# Side-chain swaps in an antibody Fv against a Herbiconiux protein

The target was a ricin B lectin domain-containing protein from Herbiconiux.

Target sequence: MSQLTSLDRLPWRHGDRTHYEHGGQRYFLAASNGTTWVLGDGDTGRTLAILRVDENQGTQHWTLRGPAHDLSGESWLLLLAAV

Starting Fv, with its heavy chain (HC) and light chain (LC) each numbered sequentially: VH: EVQLVESGGGLVQPGGSLRLSCAASGYTFTDYYINWVRQAPGKGLEWVGWIYPGDGETTYAADFKRRFTFSLDTSKSTAYLQMNSLRAEDTAVYYCAKNHLGGIVGVQVLDVWGQGTLVTVSS VL: DIQLTQSPSSLSASVGDRVTITCSASQDVYFGLNWYQQKPGKAPKVLIYFIEDLLSGVPSRFSGSGSGTDFTLTISSLQPEDFATYYCQQFYEYPATFGQGTKVEIK

Predicted starting complex, target first:
Amino acid sequence: MSQLTSLDRLPWRHGDRTHYEHGGQRYFLAASNGTTWVLGDGDTGRTLAILRVDENQGTQHWTLRGPAHDLSGESWLLLLAAV
Amino acid sequence: EVQLVESGGGLVQPGGSLRLSCAASGYTFTDYYINWVRQAPGKGLEWVGWIYPGDGETTYAADFKRRFTFSLDTSKSTAYLQMNSLRAEDTAVYYCAKNHLGGIVGVQVLDVWGQGTLVTVSS
Amino acid sequence: DIQLTQSPSSLSASVGDRVTITCSASQDVYFGLNWYQQKPGKAPKVLIYFIEDLLSGVPSRFSGSGSGTDFTLTISSLQPEDFATYYCQQFYEYPATFGQGTKVEIK
Repeated sequence: MSQLTSLDRLPWRHGDRTHYEHGGQRYFLAASNGTTWVLGDGDTGRTLAILRVDENQGTQHWTLRGPAHDLSGESWLLLLAAV
Repeated sequence: EVQLVESGGGLVQPGGSLRLSCAASGYTFTDYYINWVRQAPGKGLEWVGWIYPGDGETTYAADFKRRFTFSLDTSKSTAYLQMNSLRAEDTAVYYCAKNHLGGIVGVQVLDVWGQGTLVTVSS
Repeated sequence: DIQLTQSPSSLSASVGDRVTITCSASQDVYFGLNWYQQKPGKAPKVLIYFIEDLLSGVPSRFSGSGSGTDFTLTISSLQPEDFATYYCQQFYEYPATFGQGTKVEIK
């Protein structure tokens, strides 16, 4: 099981998944489209949050939003680390 | 081309039973939840439940779980809806629909629908 | 169960008009809000999911927005093929539920 900090890219084809472990918990990221990912609980399969990117003139803005998460920033890795 | 085709609708007496089929093609059947949704004539949409062909896991809306049962024949890429103890209020067009993202619990985005099959429950 | 209330229940509009349909949820649904289009005698068709994501092939004149309990579907310039009934749908909790629909008609 890969650790979060060892991930170097997000899954990108529709339906692709990456599984990882962070803070003793199992997660998955599933690509929805080129700008949206589902963050899920790796054990139960439940959706925890939606990771989304908006790119304007070369600047990426990431959000991670769900019932327990409302984060934004310039690094998807840092947002996932705060889960 | 991703396609779903329902069949098995018809006229049935109250208290009767009917089995609907949902034949899937154009994608890997075991990767995506199949949802059942119904629509009474002139009314809105009502989610009946879903089944994951990957492991057979089912979830039913509370009103249906005593009378309706989902099943699968993965060799035929087909999902089934068994309806028992039918009542007049079960009269509706029944749709099956594919979930947009594979194998994700709690994401219900219905991106491909069949054309529906009419079930009429009448004396 | 989460109730979704759409407004208006029906509207009349001309080709080229901007059309706005609202959906109000009985509780927060977070990202779990989709929009569907249905024409008479046809199955519904998803247009927008996760509040604002367009399904591939859906024209860019459709957009979604909102948060919390209040959501909006906008058609920026109505086309002849857009006359239909529109439904919002939540999936934050079981059972998934739909709004009562908004019928968009030719003026």

All structures and binding outcomes described here were predicted by computer, and none was measured.

## 1. HC I104F + LC Y30L

In the starting design, HC Ile104 in CDR-H3 lay against the target's Phe28 and Val38, while LC Tyr30 in CDR-L1 rested on the target's Pro67. Swapping them for phenylalanine and leucine was predicted to impair binding severely.

No reliable bound arrangement emerged, and both swaps were dropped. A rigid aromatic ring may have been too bulky for the hydrophobic patch that held isoleucine, but this mutant could not separate the two effects.

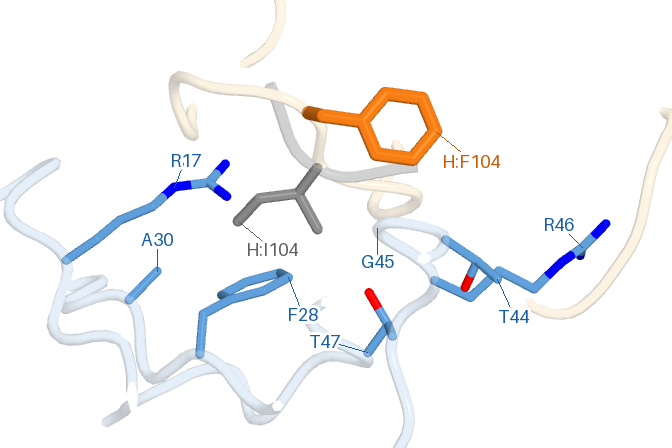
HC I104F laid onto the earlier pose, with the old side chain in gray, the new one in orange and target residues, including Arg17, Phe28 and Thr47, in blue. Here and below, any dashes link polar atoms that lie close in one sampled model; the text goes by what most predictions agree on, which may be fewer bonds.

## 2. HC L101V

HC Leu101, in CDR-H3, touched the target's Ser32. With valine in its place, predicted affinity decreased sharply, and the Fv could no longer be placed with confidence.

Valine is also hydrophobic, but it is shorter and branches nearer the backbone, so it may have lacked the reach to seat the loop. Leucine stayed.

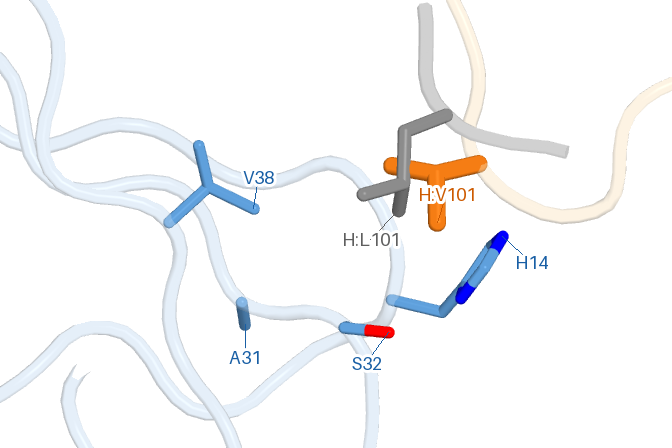
HC L101V beside the target's His14, Ala31, Ser32 and Val38.

## 3. HC H100F

HC His100 leaned on the target's His14 and hydrogen-bonded to it through the backbone. The swap to phenylalanine was predicted to improve binding, and this mutant became the working design.

HC Phe100 preserved both interactions and also reached the target's Ser32. Meanwhile, HC Leu101 left Ser32, and HC Gly103 lost its backbone hydrogen bond to the target's Arg17. A slightly larger, nonpolar ring probably filled the space better and cost less to remove from water.

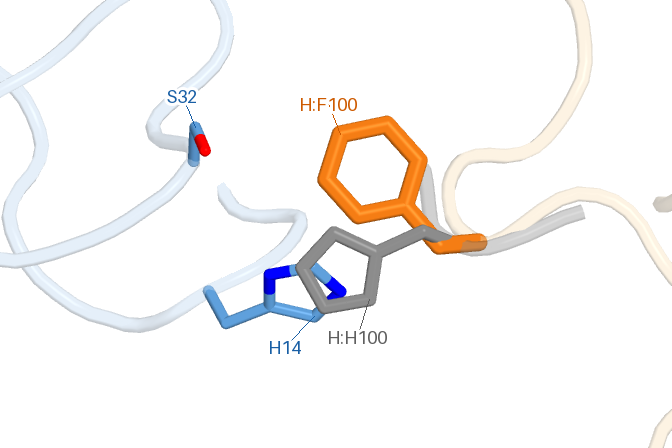
HC H100F with the target's His14 and Ser32.

## 4. HC V105P

HC Val105 formed main-chain hydrogen bonds with the target's Gly45 and Thr47 and nestled against Gly45 and Arg46. Proline left predicted affinity about the same and was not adopted.

HC Pro105 retained only packing against Gly45. Contacts from HC Ile104, HC Val107 and LC Phe31 to the target's Val38, Thr47 and Ala49, respectively, also disappeared. Proline has no amide hydrogen to donate, but its rigidity may have offset the losses; the contacts alone did not explain the tolerance.

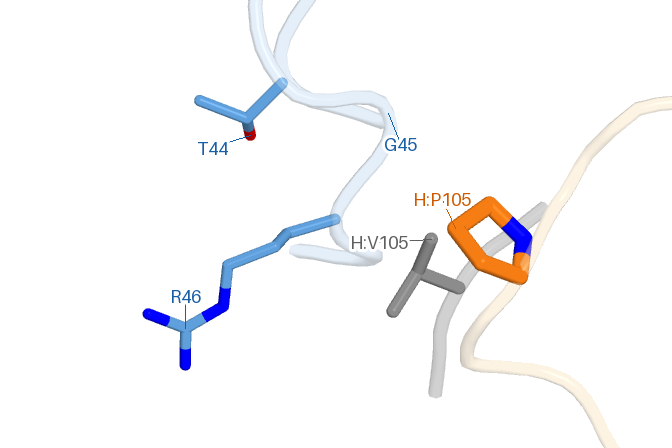
HC V105P next to the target's Thr44, Gly45 and Arg46.

## 5. LC D53W

LC Asp53, in CDR-L2, made a salt bridge with the target's Arg52 and both touched and hydrogen-bonded to its Thr36. Introducing tryptophan caused a large decrease in predicted affinity.

The mutant had no dependable pose, and aspartate was retained. The likely difficulty was that a bulky, neutral indole could neither pair with the arginine's charge nor fit a polar site suited to a small carboxylate.

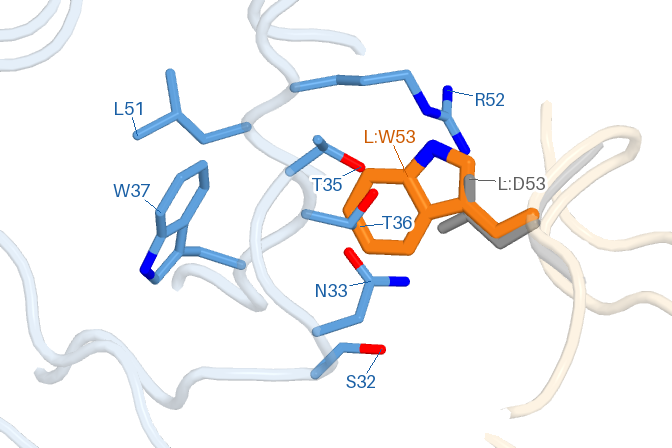
LC D53W laid onto the earlier pose, near target residues including Asn33, Thr36 and Arg52.

## 6. LC G32A

LC Gly32, in CDR-L1, had no persistent contact with the target. Changing it to alanine made no appreciable difference to predicted binding.

Alanine did not engage the target either. There was apparently room for a methyl group but nothing for it to gain, and the working design kept glycine.

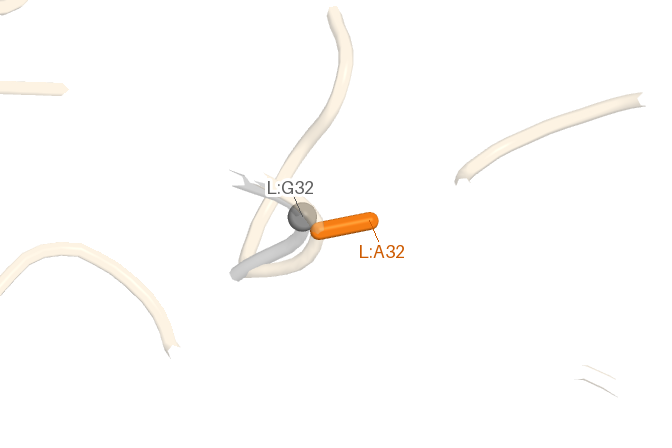
LC G32A, with no target residue close enough to be drawn.

## 7. HC V107L + LC F31Q

HC Val107 sat against the target's Thr47, and LC Phe31 covered a target surface formed by Thr47, Ala49, Ile50 and Gly66. Together, the swaps to leucine and glutamine were predicted to impair binding greatly.

No convincing complex was obtained, and neither swap was kept. Trading a broad aromatic face for a flexible polar amide plausibly undermined the packing, although the longer leucine could also have crowded Thr47.

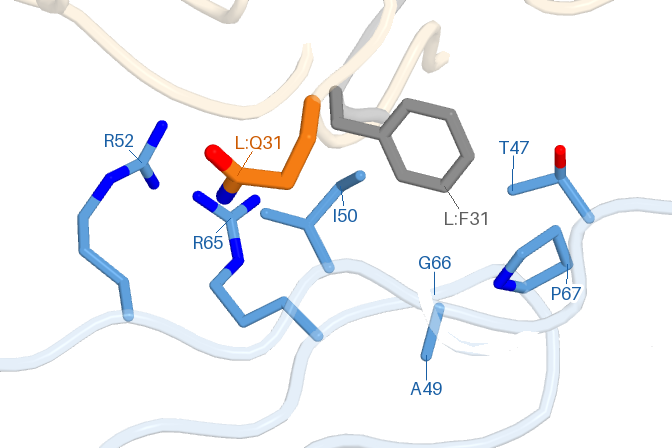
LC F31Q laid onto the earlier pose, among target residues including Thr47, Ala49, Ile50 and Gly66.

## 8. LC I51R

LC Ile51 made no steady contact with the target, although its CDR-L2 neighbors did. When it became arginine, predicted affinity decreased steeply, so isoleucine remained.

The binding geometry became uncertain, leaving no contacts to explain the result. Isoleucine may have supported the loop's shape, or the added positive charge may have been repelled by the target's nearby Arg52 and Arg65.

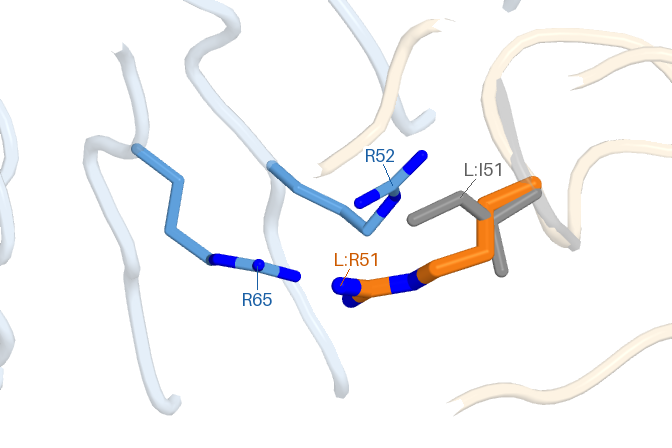
LC I51R laid onto the earlier pose, with the target's Arg52 and Arg65.

## 9. HC L101S

In the working design, HC Leu101 rested against the target's His14. A swap to serine was predicted to impair binding markedly and was set aside.

As with valine, no trustworthy pose was found. Since both a nonpolar and a polar replacement of smaller size fared poorly, the position probably depended on leucine's length and shape, with hydrophobicity alone being insufficient.

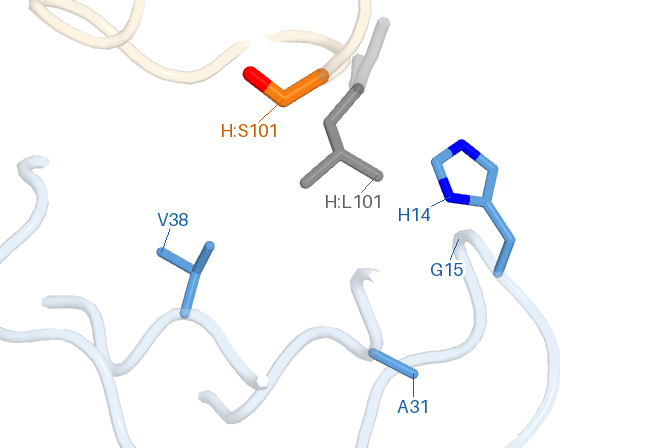
HC L101S laid onto the earlier pose, beside the target's His14, Gly15, Ala31 and Val38.

## 10. LC G32E

LC Gly32, still without a steady partner on the target, was swapped for glutamate. Predicted affinity was essentially unchanged, and the working design stood.

The longer side chain only grazed the target's Thr47. HC Phe100 lost contact with the target's Ser32, and HC Val105 lost its hydrogen bond to the Thr47 backbone. The position seemed able to accommodate even a charge without offering it a useful partner.

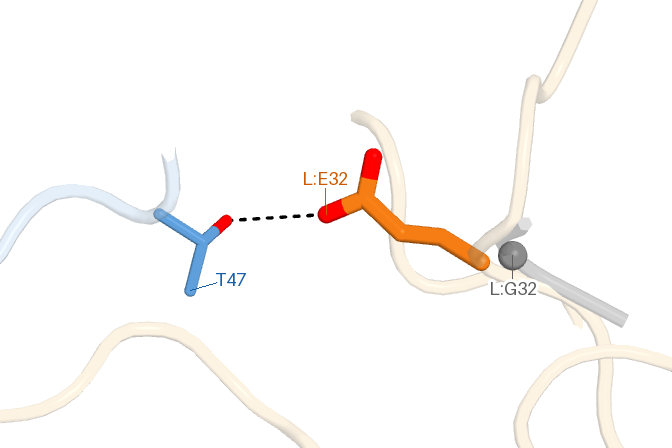
LC G32E near the target's Thr47.

## 11. LC F91H

LC Phe91, in CDR-L3, had no lasting contact with the target. With histidine there, predicted affinity increased, and the swap joined HC H100F in the working design.

LC His91 made no steady target contact either, so direct interactions did not account for the gain. This position commonly lies against CDR-H3 in antibodies, and a smaller, more polar ring might have helped that loop settle.

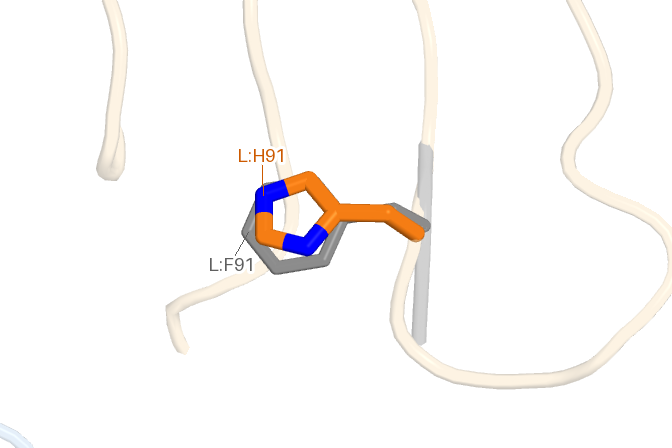
LC F91H, with no target residue near enough to be shown.

## 12. HC F100W

At this stage, HC Phe100 touched the target's His14 and held its backbone hydrogen bond to that residue. Enlarging the ring to tryptophan was predicted neither to improve nor to impair binding noticeably.

HC Trp100 kept those interactions, reached the target's Ser32 and Val38, and hydrogen-bonded to Ser32. However, HC Ile104 lost its packing against the target's Arg17. Gains at one end of the loop may have been paid for further along, and phenylalanine was retained.

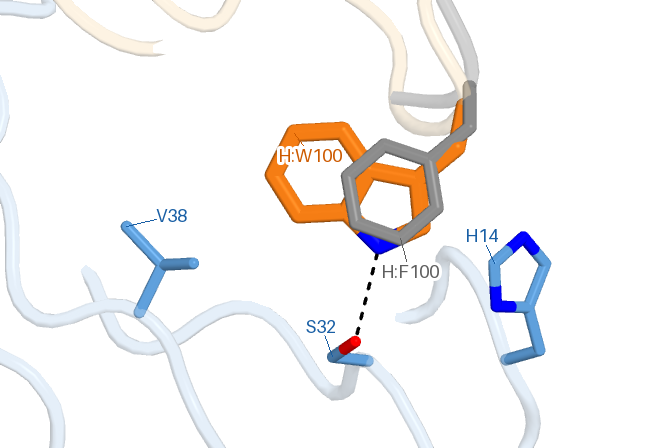
HC F100W with the target's His14, Ser32 and Val38.

## 13. LC Y30I

LC Tyr30 lay on the target's Pro67. Replacing it with isoleucine was predicted to improve binding, and the swap was carried forward.

LC Ile30 settled against the target's Arg65 and Gly66 instead. LC Asp28 gained a salt bridge to Arg65, and LC Asp53 gained a hydrogen bond to the target's Asn33. The compact side chain probably let CDR-L1 approach more closely. This also cast suspicion on HC I104F in the first mutant, although LC Y30L was never tested alone.

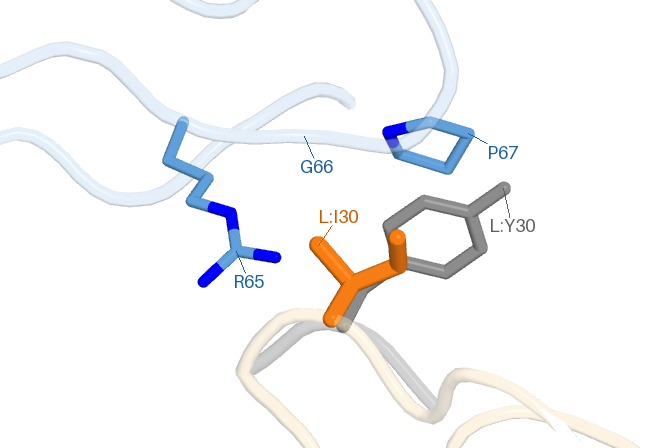
LC Y30I beside the target's Arg65, Gly66 and Pro67.

## 14. LC E52S

LC Glu52 lay along the target's Arg52 and formed a salt bridge with it. After the swap to serine, predicted affinity held roughly level.

Serine scarcely reached the arginine. The lost salt bridge was apparently dispensable, perhaps because neighboring LC Asp53 already supplied a countercharge. Glutamate stayed in the working design.

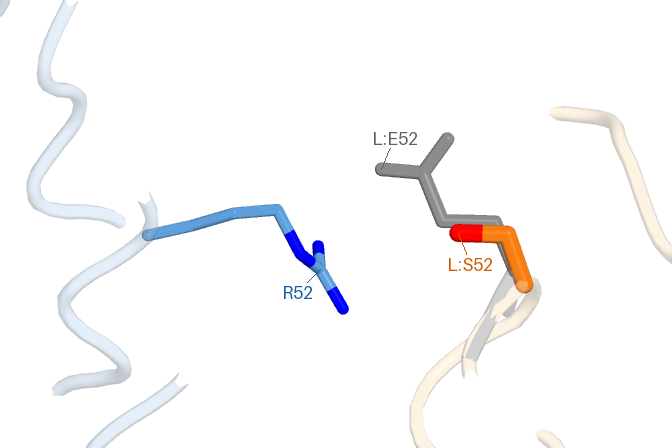
LC E52S next to the target's Arg52.

## 15. HC G102A + LC G32A

HC Gly102 hydrogen-bonded through its backbone to the target's Arg17, whereas LC Gly32 had no regular target contact. Converting both to alanine increased predicted affinity, and both swaps entered the working design.

HC Ala102 kept the bond to Arg17, and LC Ala32 remained unengaged. HC Val107 gained contact with the target's Val38, while LC Tyr49 lost a hydrogen bond to its Ser32. Alanine restricts backbone motion and may have steadied CDR-H3. The earlier neutrality of LC G32A pointed toward HC G102A, but the background had since changed, and a joint effect remained possible.

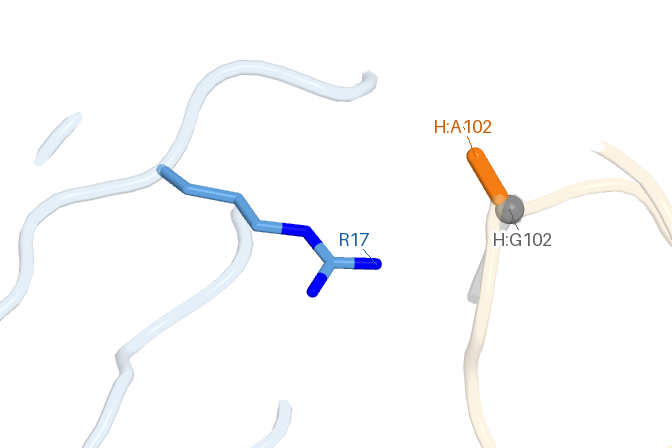
HC G102A with the target's Arg17.

## 16. LC Y49E

The framework residue LC Tyr49 touched the target's Ser32 and hydrogen-bonded to its Asn33. Glutamate at this position was predicted to impair binding strongly, and tyrosine was kept.

The pose shifted, with LC Glu49 hydrogen-bonding to the target's His14 and Ser32 and pressing against His14. HC Phe100 lost its bond to His14 and its contact with Ser32, and HC Leu101 left His14. Both now met the target's Gly15, with the leucine also reaching Ala30. The carboxylate may have competed with CDR-H3 for its partners.

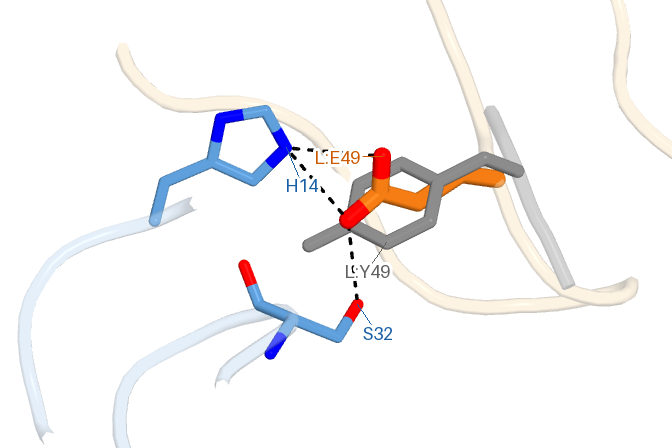
LC Y49E with the target's His14 and Ser32, the old binder laid onto the new pose.

## 17. HC V105H + LC I30D

HC Val105 paired with the target's backbone at Gly45 and Thr47 and touched Gly45 and Arg46, while LC Ile30 rested on the target's Arg65 and Gly66. With histidine and aspartate in their places, predicted affinity decreased greatly, and neither swap was adopted.

HC His105 kept the Gly45 and Arg46 contacts but lost its bonding to Thr47. LC Asp30 hydrogen-bonded to the Gly66 backbone and formed a salt bridge with Arg65, while LC Asp28 lost its own. Among other rearrangements, HC Ile104 left the target's Arg17, and HC Val107 left its Val38 but gained a backbone bond to Thr47. The new ion pair may merely have replaced an existing one while packing suffered, though neither swap could be blamed alone.

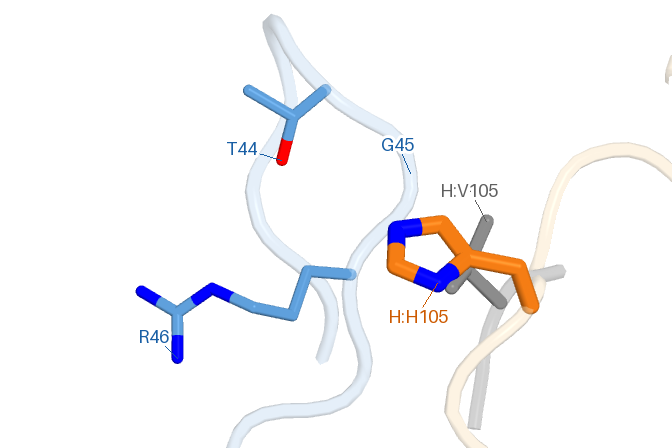
HC V105H beside the target's Thr44, Gly45 and Arg46.

## The resulting design and what the predictions favored

The best design was mutant 15, which carried HC H100F + G102A and LC Y30I + G32A + F91H. Its predicted binding was far better than that of the starting Fv, and its interface was modelled with confidence.

Final sequence: VH: EVQLVESGGGLVQPGGSLRLSCAASGYTFTDYYINWVRQAPGKGLEWVGWIYPGDGETTYAADFKRRFTFSLDTSKSTAYLQMNSLRAEDTAVYYCAKNFLAGIVGVQVLDVWGQGTLVTVSS VL: DIQLTQSPSSLSASVGDRVTITCSASQDVIFALNWYQQKPGKAPKVLIYFIEDLLSGVPSRFSGSGSGTDFTLTISSLQPEDFATYYCQQHYEYPATFGQGTKVEIK

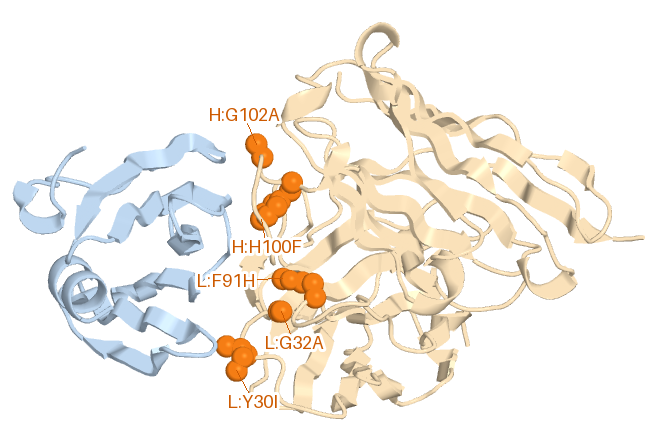
The whole final complex, with the target in pale blue, the binder in pale orange and the side chains that differ from the start as orange spheres.

In CDR-H3, the predictions favored closely fitted nonpolar side chains on a hydrogen-bonding backbone. The target's His14 and Ser32 suited an aromatic ring at HC 100, with phenylalanine sufficient, and a full-length leucine beside it at HC 101. HC Ala102 offered its backbone to the target's Arg17, while HC Ile104 and Val107 covered the target's Phe28, Val38 and Thr47. Valine and proline served about equally at HC 105.

In the light chain, the favored combination was a compact hydrophobic residue at LC 30, aromatic rings at LC 31, 49 and 50, and carboxylates at LC 28 and 53 facing the target's Arg65 and Arg52. Support for LC Asp28 and Phe50 came from modelled contacts alone. The charge at LC 52 was optional and LC 32 was permissive, whereas LC Ile51 and His91 mattered without steadily touching the target.

The predictions argued against shortening HC Leu101, putting tryptophan in place of LC Asp53, or introducing glutamate at LC 49 or arginine at LC 51. They also disfavored each pair that enlarged HC 104, 105 or 107 while altering LC 30 or 31. Overall, they favored modest adjustments of shape that preserved the existing packing, and extra hydrogen bonds or salt bridges did not by themselves assure higher predicted affinity.